# Heavy- and light-chain mutations against an Imm41 family immunity protein: what each one did at the interface

Here are the two sequences. The target is an Imm41 family immunity protein from Gammaproteobacteria, and the binder is an antibody Fv.

Target: MKLYEIERYSATHPDWEGSFSERLYEHNEWNIDAFWKLHKELADLAIWLKTYDEVDKQLFGKLLGIQKSVWMMVASHFNKNDTVLINGVTDEELQEFIERFDMVFLAISTGNILPESSFDLVNPLIKNNQD

Starting design: VH: QVQLQESGPGLVAPSQSLSITCTVSGFSLTRYIVNWVRQPPGKGLEWLGMIFHDGSTRYNSALKSRLSISKDNSKSQVFLKMNSLHTDDTARYYCARNGGTGRFYWGQGTTVTVSS VL: DIVLTQSPASLSASVGETVTITCRASGNINNLLAWYQQKQGKSPQLLVYYANKLKDGVPSRFSGSGSGTQYSLKINSLQPDDFGSYYCQHSYDGTTFGGGTKLEIK

Here is the predicted structure of the unmutated complex.
Amino acid sequence: MKLYEIERYSATHPDWEGSFSERLYEHNEWNIDAFWKLHKELADLAIWLKTYDEVDKQLFGKLLGIQKSVWMMVASHFNKNDTVLINGVTDEELQEFIERFDMVFLAISTGNILPESSFDLVNPLIKNNQD
Amino acid sequence: QVQLQESGPGLVAPSQSLSITCTVSGFSLTRYIVNWVRQPPGKGLEWLGMIFHDGSTRYNSALKSRLSISKDNSKSQVFLKMNSLHTDDTARYYCARNGGTGRFYWGQGTTVTVSS
Amino acid sequence: DIVLTQSPASLSASVGETVTITCRASGNINNLLAWYQQKQGKSPQLLVYYANKLKDGVPSRFSGSGSGTQYSLKINSLQPDDFGSYYCQHSYDGTTFGGGTKLEIK
Repeated sequence: MKLYEIERYSATHPDWEGSFSERLYEHNEWNIDAFWKLHKELADLAIWLKTYDEVDKQLFGKLLGIQKSVWMMVASHFNKNDTVLINGVTDEELQEFIERFDMVFLAISTGNILPESSFDLVNPLIKNNQD
Repeated sequence: QVQLQESGPGLVAPSQSLSITCTVSGFSLTRYIVNWVRQPPGKGLEWLGMIFHDGSTRYNSALKSRLSISKDNSKSQVFLKMNSLHTDDTARYYCARNGGTGRFYWGQGTTVTVSS
Repeated sequence: DIVLTQSPASLSASVGETVTITCRASGNINNLLAWYQQKQGKSPQLLVYYANKLKDGVPSRFSGSGSGTQYSLKINSLQPDDFGSYYCQHSYDGTTFGGGTKLEIK
């Protein structure tokens, strides 16, 4: 299982520049393309982990770090006493992206994977074939 | 704010084709799924199909041979075509956007009567 | 394809009563179930989504419950404005609707 987007989320990774983390924290930008790349990898991880009863502690720590990192920035955006504003999306779009983000983490932890057709926003990197 | 508005022919003869246009505003067809649903008078709701952000489609298997859904992203329009109409195809036709977690945002619907 | 079996098909009740409408799925739909109210000549109006989440602005006398294949909509203390048709809908891998329940207030 390739974890490139998950690993480059860390500011110490040599390819951190251009990651969703770098765009969000250094530029206050919800970069849609970078988000979908990270989300695609998280969705693939959820599928891969579905066959396992355990998750590696190091990986689990990275996943918790990513979830906390994004949620802290989003919480700051909606706090009127905070000067942090996330750009690149409207507030309505941000709420929809947050749903996608939260649901992929739920899929990783529970194995309950929902099809793309069940969401309002569709990840363009996820194949949506009619079978 | 999300809005969908259907526009159709009103009255159509049997054996002819139905064409309905859904005009949307408040969201981009390049990011969202749109569905078609119909409701015959006094009867329940029937899902017809959907069109994905990339233009791929899924259809109700019972009606698939007669249905075609397409869109024009630049005009914010989604199109429903149904061939070989029967009087049983008389219904109110709706377009609806996916709203996430099992819900829709509905248009007002347009009534189509199939009659000689 | 997942089939939703909604019951009862029709129901008469008095103002102030409590009613329950059920929706049974032919397979697990992972709580991707919504409840709609429809007044004659109007579009369906969302009441409940994700099985038990109440849409903003919907009175708290409406509640949804269930999981897996069994779901319910409960309406406490019926009001005159609650009459109409009710539908369940799933959106797990496509979508289908229940057959509907016509609620008549006496």

Residues are numbered sequentially along each chain as shown, not by an antibody scheme. Everything below, structures and outcomes alike, was computed by modelling the complexes and judging their interfaces; nothing was measured.

The site combines an acidic helix with a long loop region. In the starting model, heavy Arg31 formed a salt bridge with target Glu93, heavy Tyr32 hydrogen-bonded to Glu96, and heavy Arg97 formed salt bridges with Glu96 and Asp120. Heavy Ile33, Met50, Phe52 and His53 covered the loop around Ser117, Val122, Pro124 and Asn128. The light chain sat at the other end, with Asn30, Leu32 and Tyr92 around Asn112, Leu114 and Pro115.

Each step below mutated the template, meaning the best design so far.

## 1. Heavy Thr57His and light Thr95Val

With these two mutations together, the modelled interface improved, and the double mutant became the template. Heavy Thr57, in CDR-H2, had made only marginal contact with target Gln130. His57 gained a backbone-to-backbone hydrogen bond with Asp131, so that new contact did not come from the imidazole ring. Light residue 95, in CDR-L3, had no steady contact before or after. Elsewhere, heavy Gly102 gained a backbone hydrogen bond with Ser118, while light Asn30 lost its contacts with Asn112. The pair was not separated, so neither mutation can claim the gain.

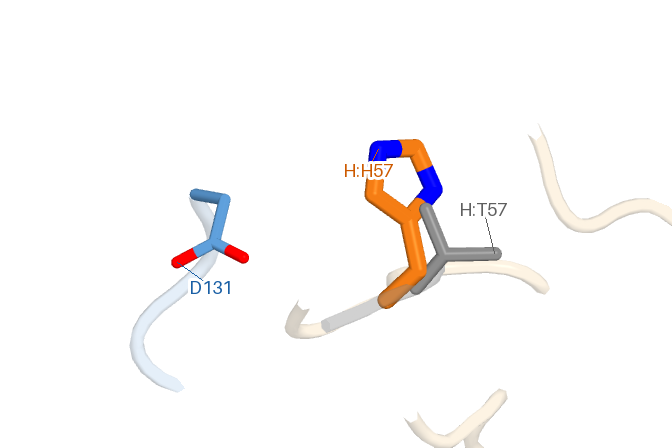
Heavy Thr57His, with the old side chain in gray, the new one in orange and target Asp131 in blue. Throughout, dashed lines are the polar contacts of just the one model drawn; a bond that most other predictions lack is treated as absent in the text.

## 2. Heavy Arg31Tyr and heavy Ser56Tyr

This pair came out far behind in the prediction, and the template stayed as it was. In CDR-H1, Arg31 had paired with target Glu93, packed against Leu121 and shared a backbone hydrogen bond with Val122. Ser56, in CDR-H2, had rested against Gln130. With both changed to tyrosine, the model no longer placed either residue reliably. Losing the positive charge opposite Glu93 is a likely contributor, though the bulkier residue 56 may also have hurt.

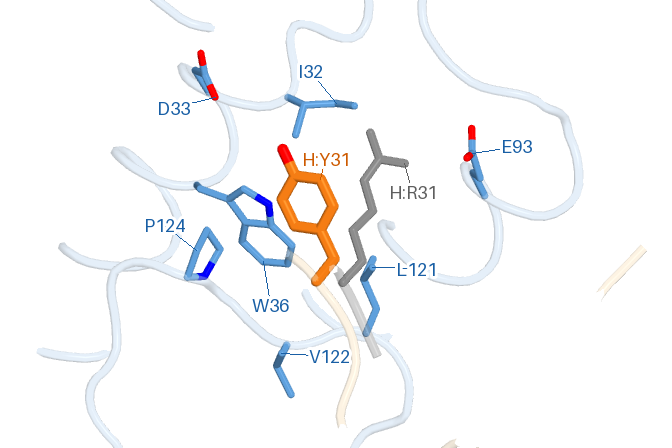
Heavy Arg31Tyr, shown with target residues Ile32, Asp33, Trp36, Glu93, Leu121, Val122 and Pro124.

## 3. Heavy Tyr32Lys and heavy Gly99Arg

Computed binding was essentially unchanged, so the template was kept. Tyr32, in CDR-H1, had hydrogen-bonded to target Glu96 and packed against Glu96, Asp120 and Leu121. Lys32 replaced this with salt bridges to Glu96 and Asp120, but no longer covered Leu121. Arg99, in CDR-H3, made only slight contact with Glu99 and Asp120. Heavy Arg103 gained a salt bridge with Glu99, while Arg31 lost its contacts with Leu121 and Val122. The new charge pairing may have offset the lost aromatic packing.

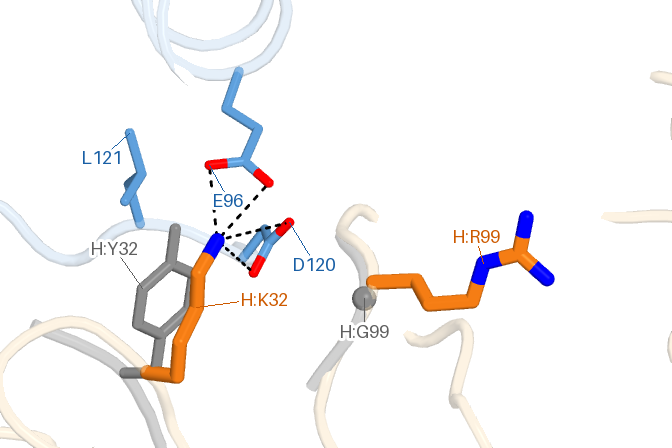
Heavy Tyr32Lys and Gly99Arg, shown with target residues Glu96, Asp120 and Leu121.

## 4. Heavy Arg31Thr and heavy Asp54Ser

Together these were expected to reduce affinity severely, and the template did not change. Arg31 again gave up its salt bridge with target Glu93, its packing on Leu121 and its backbone bond with Val122. Asp54, in CDR-H2, had no steady contact to lose. Neither new residue was placed with confidence. Threonine is short and uncharged, so it cannot replace the arginine's pairing with Glu93; that probably mattered, although the pair was tested only as a unit.

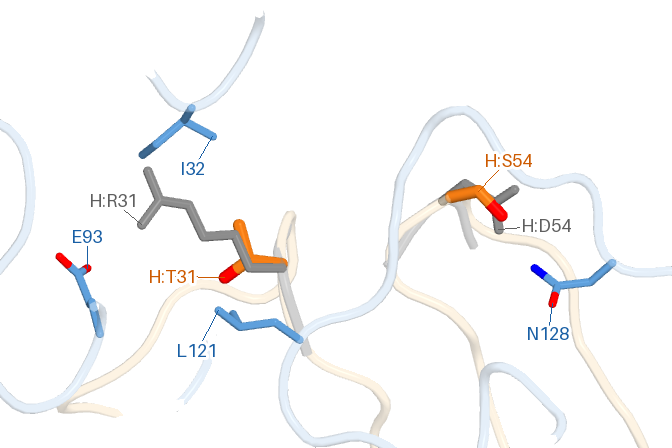
Heavy Arg31Thr and Asp54Ser, shown with target residues Ile32, Glu93, Leu121 and Asn128.

## 5. Heavy His53Tyr

Predicted affinity increased with this single CDR-H2 mutation, and Tyr53 entered the template. Both histidine and tyrosine packed against target Val122 and Pro124. Tyrosine's larger aromatic side chain may simply cover those two residues better. The surroundings shifted too: heavy Asn98 now packed on Phe119 and Asp120, and Arg103 formed a salt bridge with Glu99. In exchange, Arg31 lost its contacts with Leu121 and Val122, and Thr101 lost a backbone hydrogen bond with Ser118.

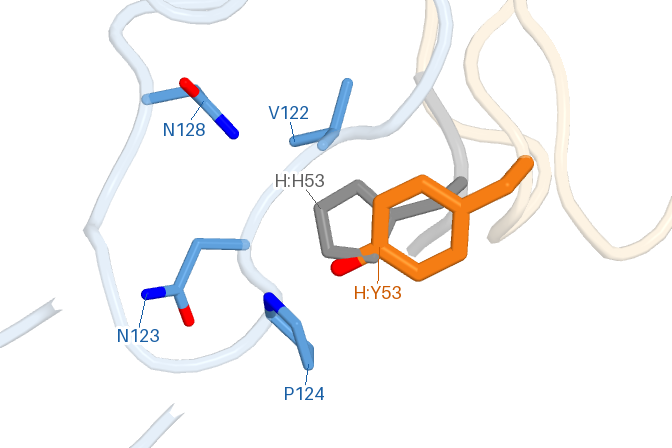
Heavy His53Tyr, shown with target residues Val122, Asn123, Pro124 and Asn128.

## 6. Light Tyr50His

This lone CDR-L2 mutation made the modelled interface deteriorate sharply, so Tyr50 stayed in the template. The tyrosine had packed on target Met103, Leu106 and Leu114, a greasy patch. His50 had no reliable placement in the model. Histidine is smaller and more polar, which probably suits those three hydrophobic side chains less well.

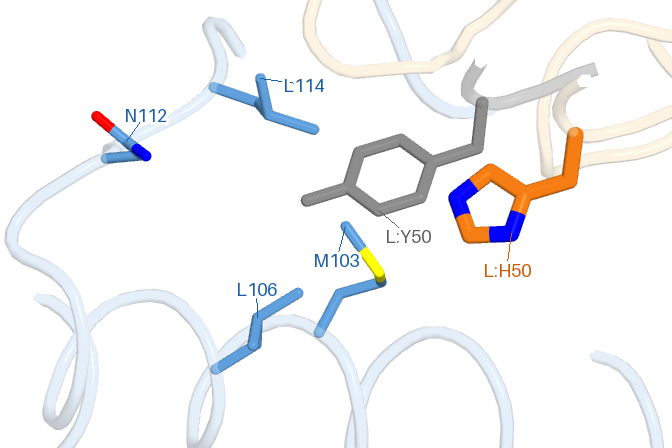
Light Tyr50His, shown with target residues Met103, Leu106, Asn112 and Leu114.

## 7. Heavy Tyr53His and light Gly94Leu

The first mutation restored the original residue at heavy 53; the second placed a larger side chain in CDR-L3. Computed binding went down, and the template was retained. His53 still packed on target Val122 and Pro124, and Leu94, like Gly94, made no steady contact. Heavy Arg58 gained a salt bridge with Asp131, but Asn98 lost its packing on Phe119, and backbone hydrogen bonds from Thr101 to Glu99 and from Gly102 to Ser118 disappeared. The smaller ring at 53 could account for part of the decline, but Leu94 was never tested separately.

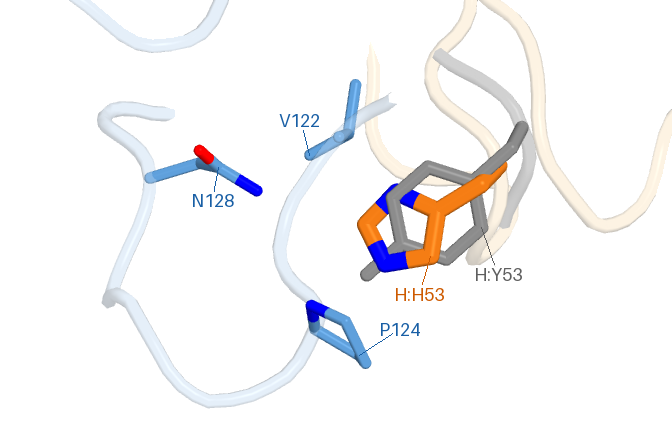
Heavy Tyr53His, shown with target residues Val122, Pro124 and Asn128.

## 8. Light Tyr50His and light Ser91Val

Predicted affinity decreased drastically for this pair, leaving the template alone. Tyr50 had again covered target Met103, Leu106 and Leu114, while Ser91, in CDR-L3, had packed on Ser118. Neither replacement was placed confidently. His50 had given a similarly large drop by itself in step 6, so it is probably enough to explain this result; what Val91 added cannot be told.

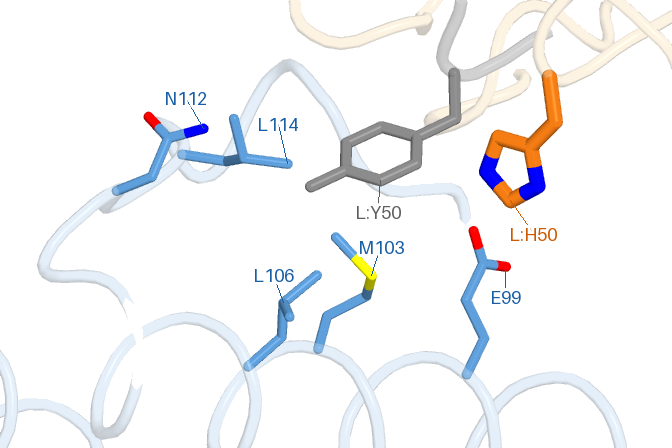
Light Tyr50His, shown with target residues Glu99, Met103, Leu106, Asn112 and Leu114.

## 9. Heavy Met50Gln and heavy Tyr53Ile

These two CDR-H2 mutations were expected to reduce affinity by a wide margin, and neither was kept. Met50 had packed on target Ser117, where Gln50 made only marginal contact. Ile53 still reached Val122 and Pro124, but without an aromatic ring. Asn98 also lost its packing on Phe119 and Asp120, despite new backbone hydrogen bonds from Arg31 to Val122 and from Thr101 to Ser118. Trading hydrophobic methionine for polar glutamine may have been costly, but the blame cannot be divided.

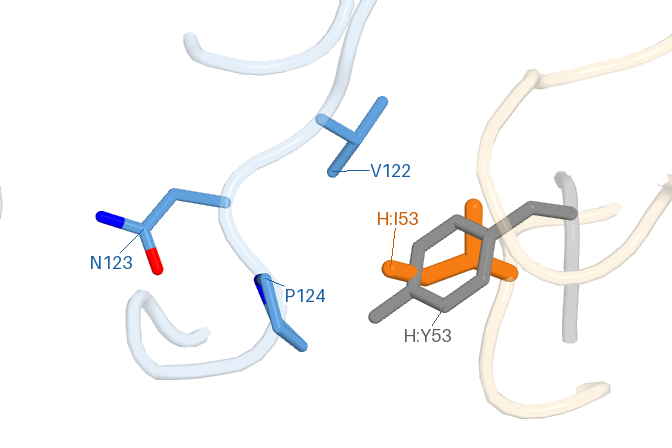
Heavy Tyr53Ile, shown with target residues Val122, Asn123 and Pro124.

## 10. Heavy Tyr53His and heavy Asn98Leu

The pair came out ahead in the prediction, and the template now carried His53 and Leu98. His53 kept the packing on target Val122 and Pro124. In CDR-H3, Asn98 had used its side chain to hydrogen-bond to the backbone of Ser117 and Phe119, and had packed on Phe119 and Asp120. Leu98 kept only a hydrogen bond from its own backbone to Asp120. Arg31 regained Leu121 and Val122, and Ile33 gained a backbone bond with Asp120, while Met50 lost Ser117 and Arg103 lost its salt bridge with Glu99. Residue 98's own contacts do not explain the gain, which belongs to the pair.

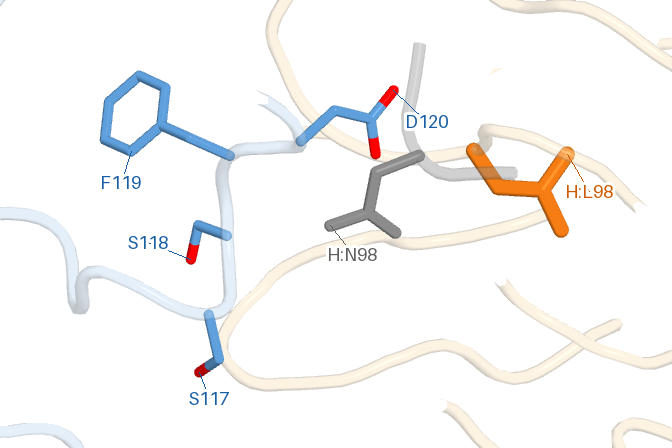
Heavy Asn98Leu, shown with target residues Ser117, Ser118, Phe119 and Asp120.

## 11. Light Ser91Ala

Computed binding went down with this single mutation, so Ser91 remained in the template. Residue 91 hydrogen-bonded to target Ser118 through its backbone, and alanine preserved that bond. The visible losses were on the heavy chain: Arg31 no longer packed on Leu121, and the backbone bonds from Gly99 to Asp120 and from Thr101 to Glu99 were gone. Nothing at position 91 itself accounts for the decline.

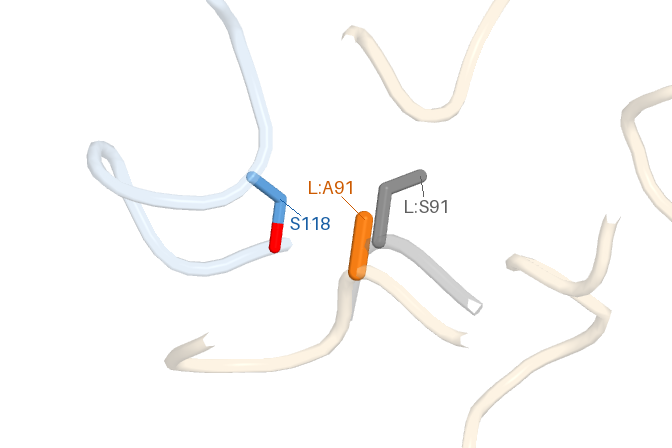
Light Ser91Ala, shown with target residue Ser118.

## 12. Heavy Leu98Phe and light Ser91His

The modelled interface held level, and the template was not replaced. Phe98 lost the backbone hydrogen bond to target Asp120 and made only slight contact there. His91 bonded to the backbone of Ser118 through its side chain, where Ser91 had used its backbone. Heavy Gly100 exchanged a backbone bond with Ser118 for one to Glu99. These changes may have balanced out, but the pair hides any opposing effects.

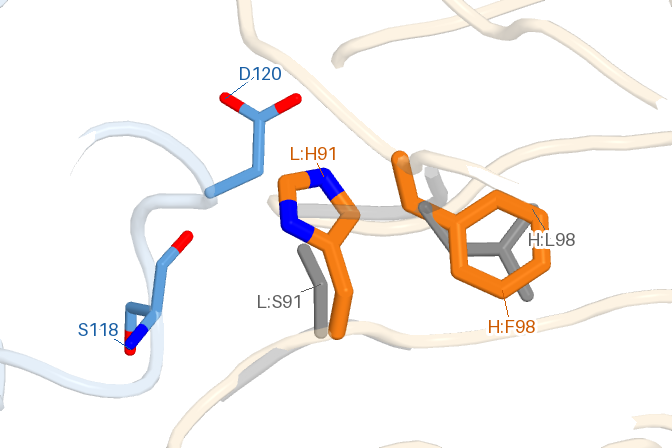
Light Ser91His and heavy Leu98Phe, shown with target residues Ser118 and Asp120.

## 13. Heavy Arg31Val

Tested alone, this mutation caused a large predicted loss of affinity, and Arg31 stayed. Val31 kept the packing on target Leu121 and the backbone hydrogen bond with Val122. What vanished was the salt bridge with Glu93, along with packing on Ile32. Valine has no charge to offer Glu93, and this is the most likely reason for the drop.

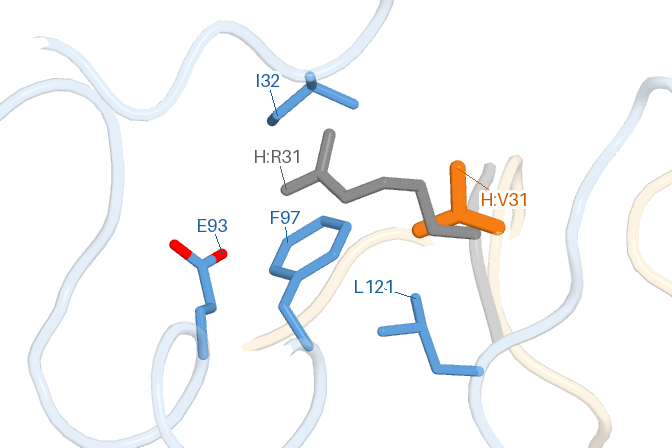
Heavy Arg31Val, shown with target residues Ile32, Glu93, Phe97 and Leu121.

## 14. Light Ser91Pro

This one fell behind in the prediction, and the template kept its serine. Pro91 retained the backbone hydrogen bond to target Ser118, as alanine had. Light Asn30 lost its packing on Leu114, light Asp93 lost Pro115, and heavy Gly99 lost its backbone bond to Asp120. Heavy His57 gained a hydrogen bond to Gln130, and Met50 regained Ser117. Proline's rigidity may have disturbed the neighbouring loop, but the contacts do not prove it.

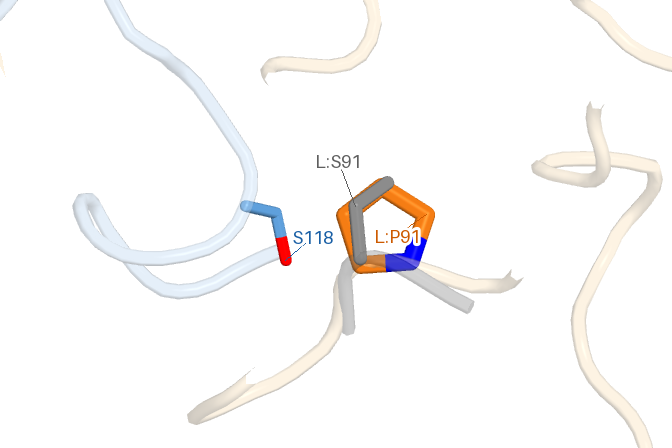
Light Ser91Pro, shown with target residue Ser118.

## 15. Heavy Tyr32Gln

The modelled interface deteriorated badly with this single mutation, which was not adopted. Gln32 kept the hydrogen bond to target Glu96 and the packing on Asp120 and Leu121, but lost its packing on Glu96. Heavy Thr101 also lost its backbone bond to Glu99. Glutamine has neither tyrosine's aromatic ring nor lysine's charge, which would fit both this drop and the level result in step 3.

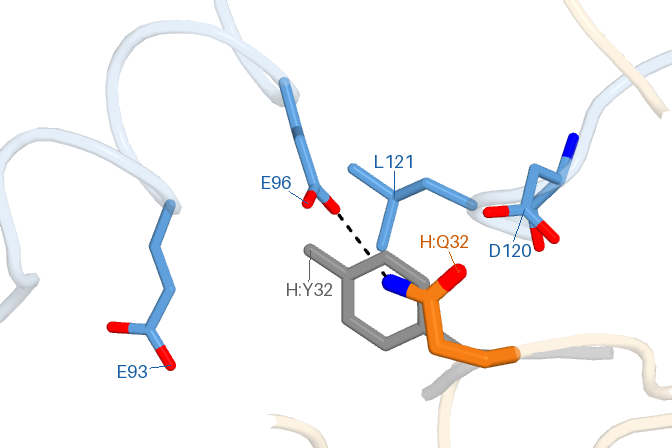
Heavy Tyr32Gln, shown with target residues Glu93, Glu96, Asp120 and Leu121.

## The final design

The best design was the template from step 10. It differs from the start by heavy Thr57His, heavy Asn98Leu and light Thr95Val; heavy 53 is histidine again. Its predicted affinity is far higher than the starting design's.

Final design: VH: QVQLQESGPGLVAPSQSLSITCTVSGFSLTRYIVNWVRQPPGKGLEWLGMIFHDGSHRYNSALKSRLSISKDNSKSQVFLKMNSLHTDDTARYYCARLGGTGRFYWGQGTTVTVSS VL: DIVLTQSPASLSASVGETVTITCRASGNINNLLAWYQQKQGKSPQLLVYYANKLKDGVPSRFSGSGSGTQYSLKINSLQPDDFGSYYCQHSYDGVTFGGGTKLEIK

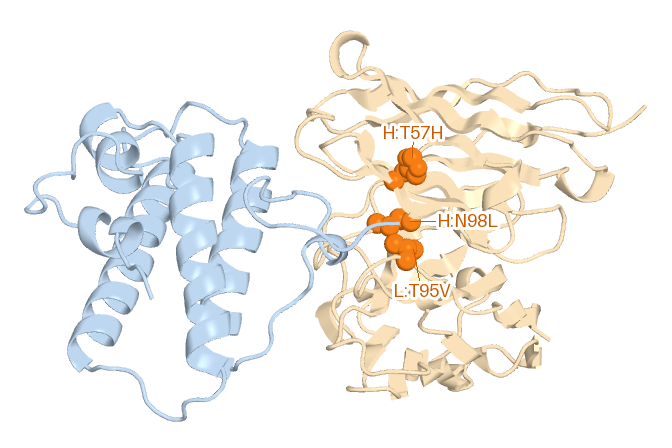
The whole final complex, with the target in pale blue, the binder in pale orange and the side chains that differ from the start as orange spheres.

## What this target wants from a binder

The predictions favor positive charge facing the acidic helix. Heavy Arg31, opposite Glu93, is the clearest case: tyrosine, threonine and valine all brought large predicted losses, and valine did so alone. Heavy Arg97 bridges Glu96 and Asp120 in the final model, but was never mutated.

Heavy 32 favors tyrosine. Lysine held level alongside Arg99, while glutamine did badly, so avoid a neutral side chain without a ring.

The loop at Val122 and Pro124 accepts tyrosine or histidine at heavy 53. Tyrosine was ahead in the one clean comparison, yet histidine came with the best design once Leu98 was present. Heavy 98 tolerates a hydrophobic residue, with leucine's benefit seen only in a pair. Keeping Met50 is prudent, though its replacement was tested only alongside Ile53.

On the light chain, keep Tyr50: histidine was strongly disfavored, even though Tyr50 is not among the contacts of the final model. Leu32 and Tyr92 pack around Leu114 and Pro115 and were not tested. Keep Ser91 too, since alanine and proline both lowered computed binding for reasons the contacts leave unclear.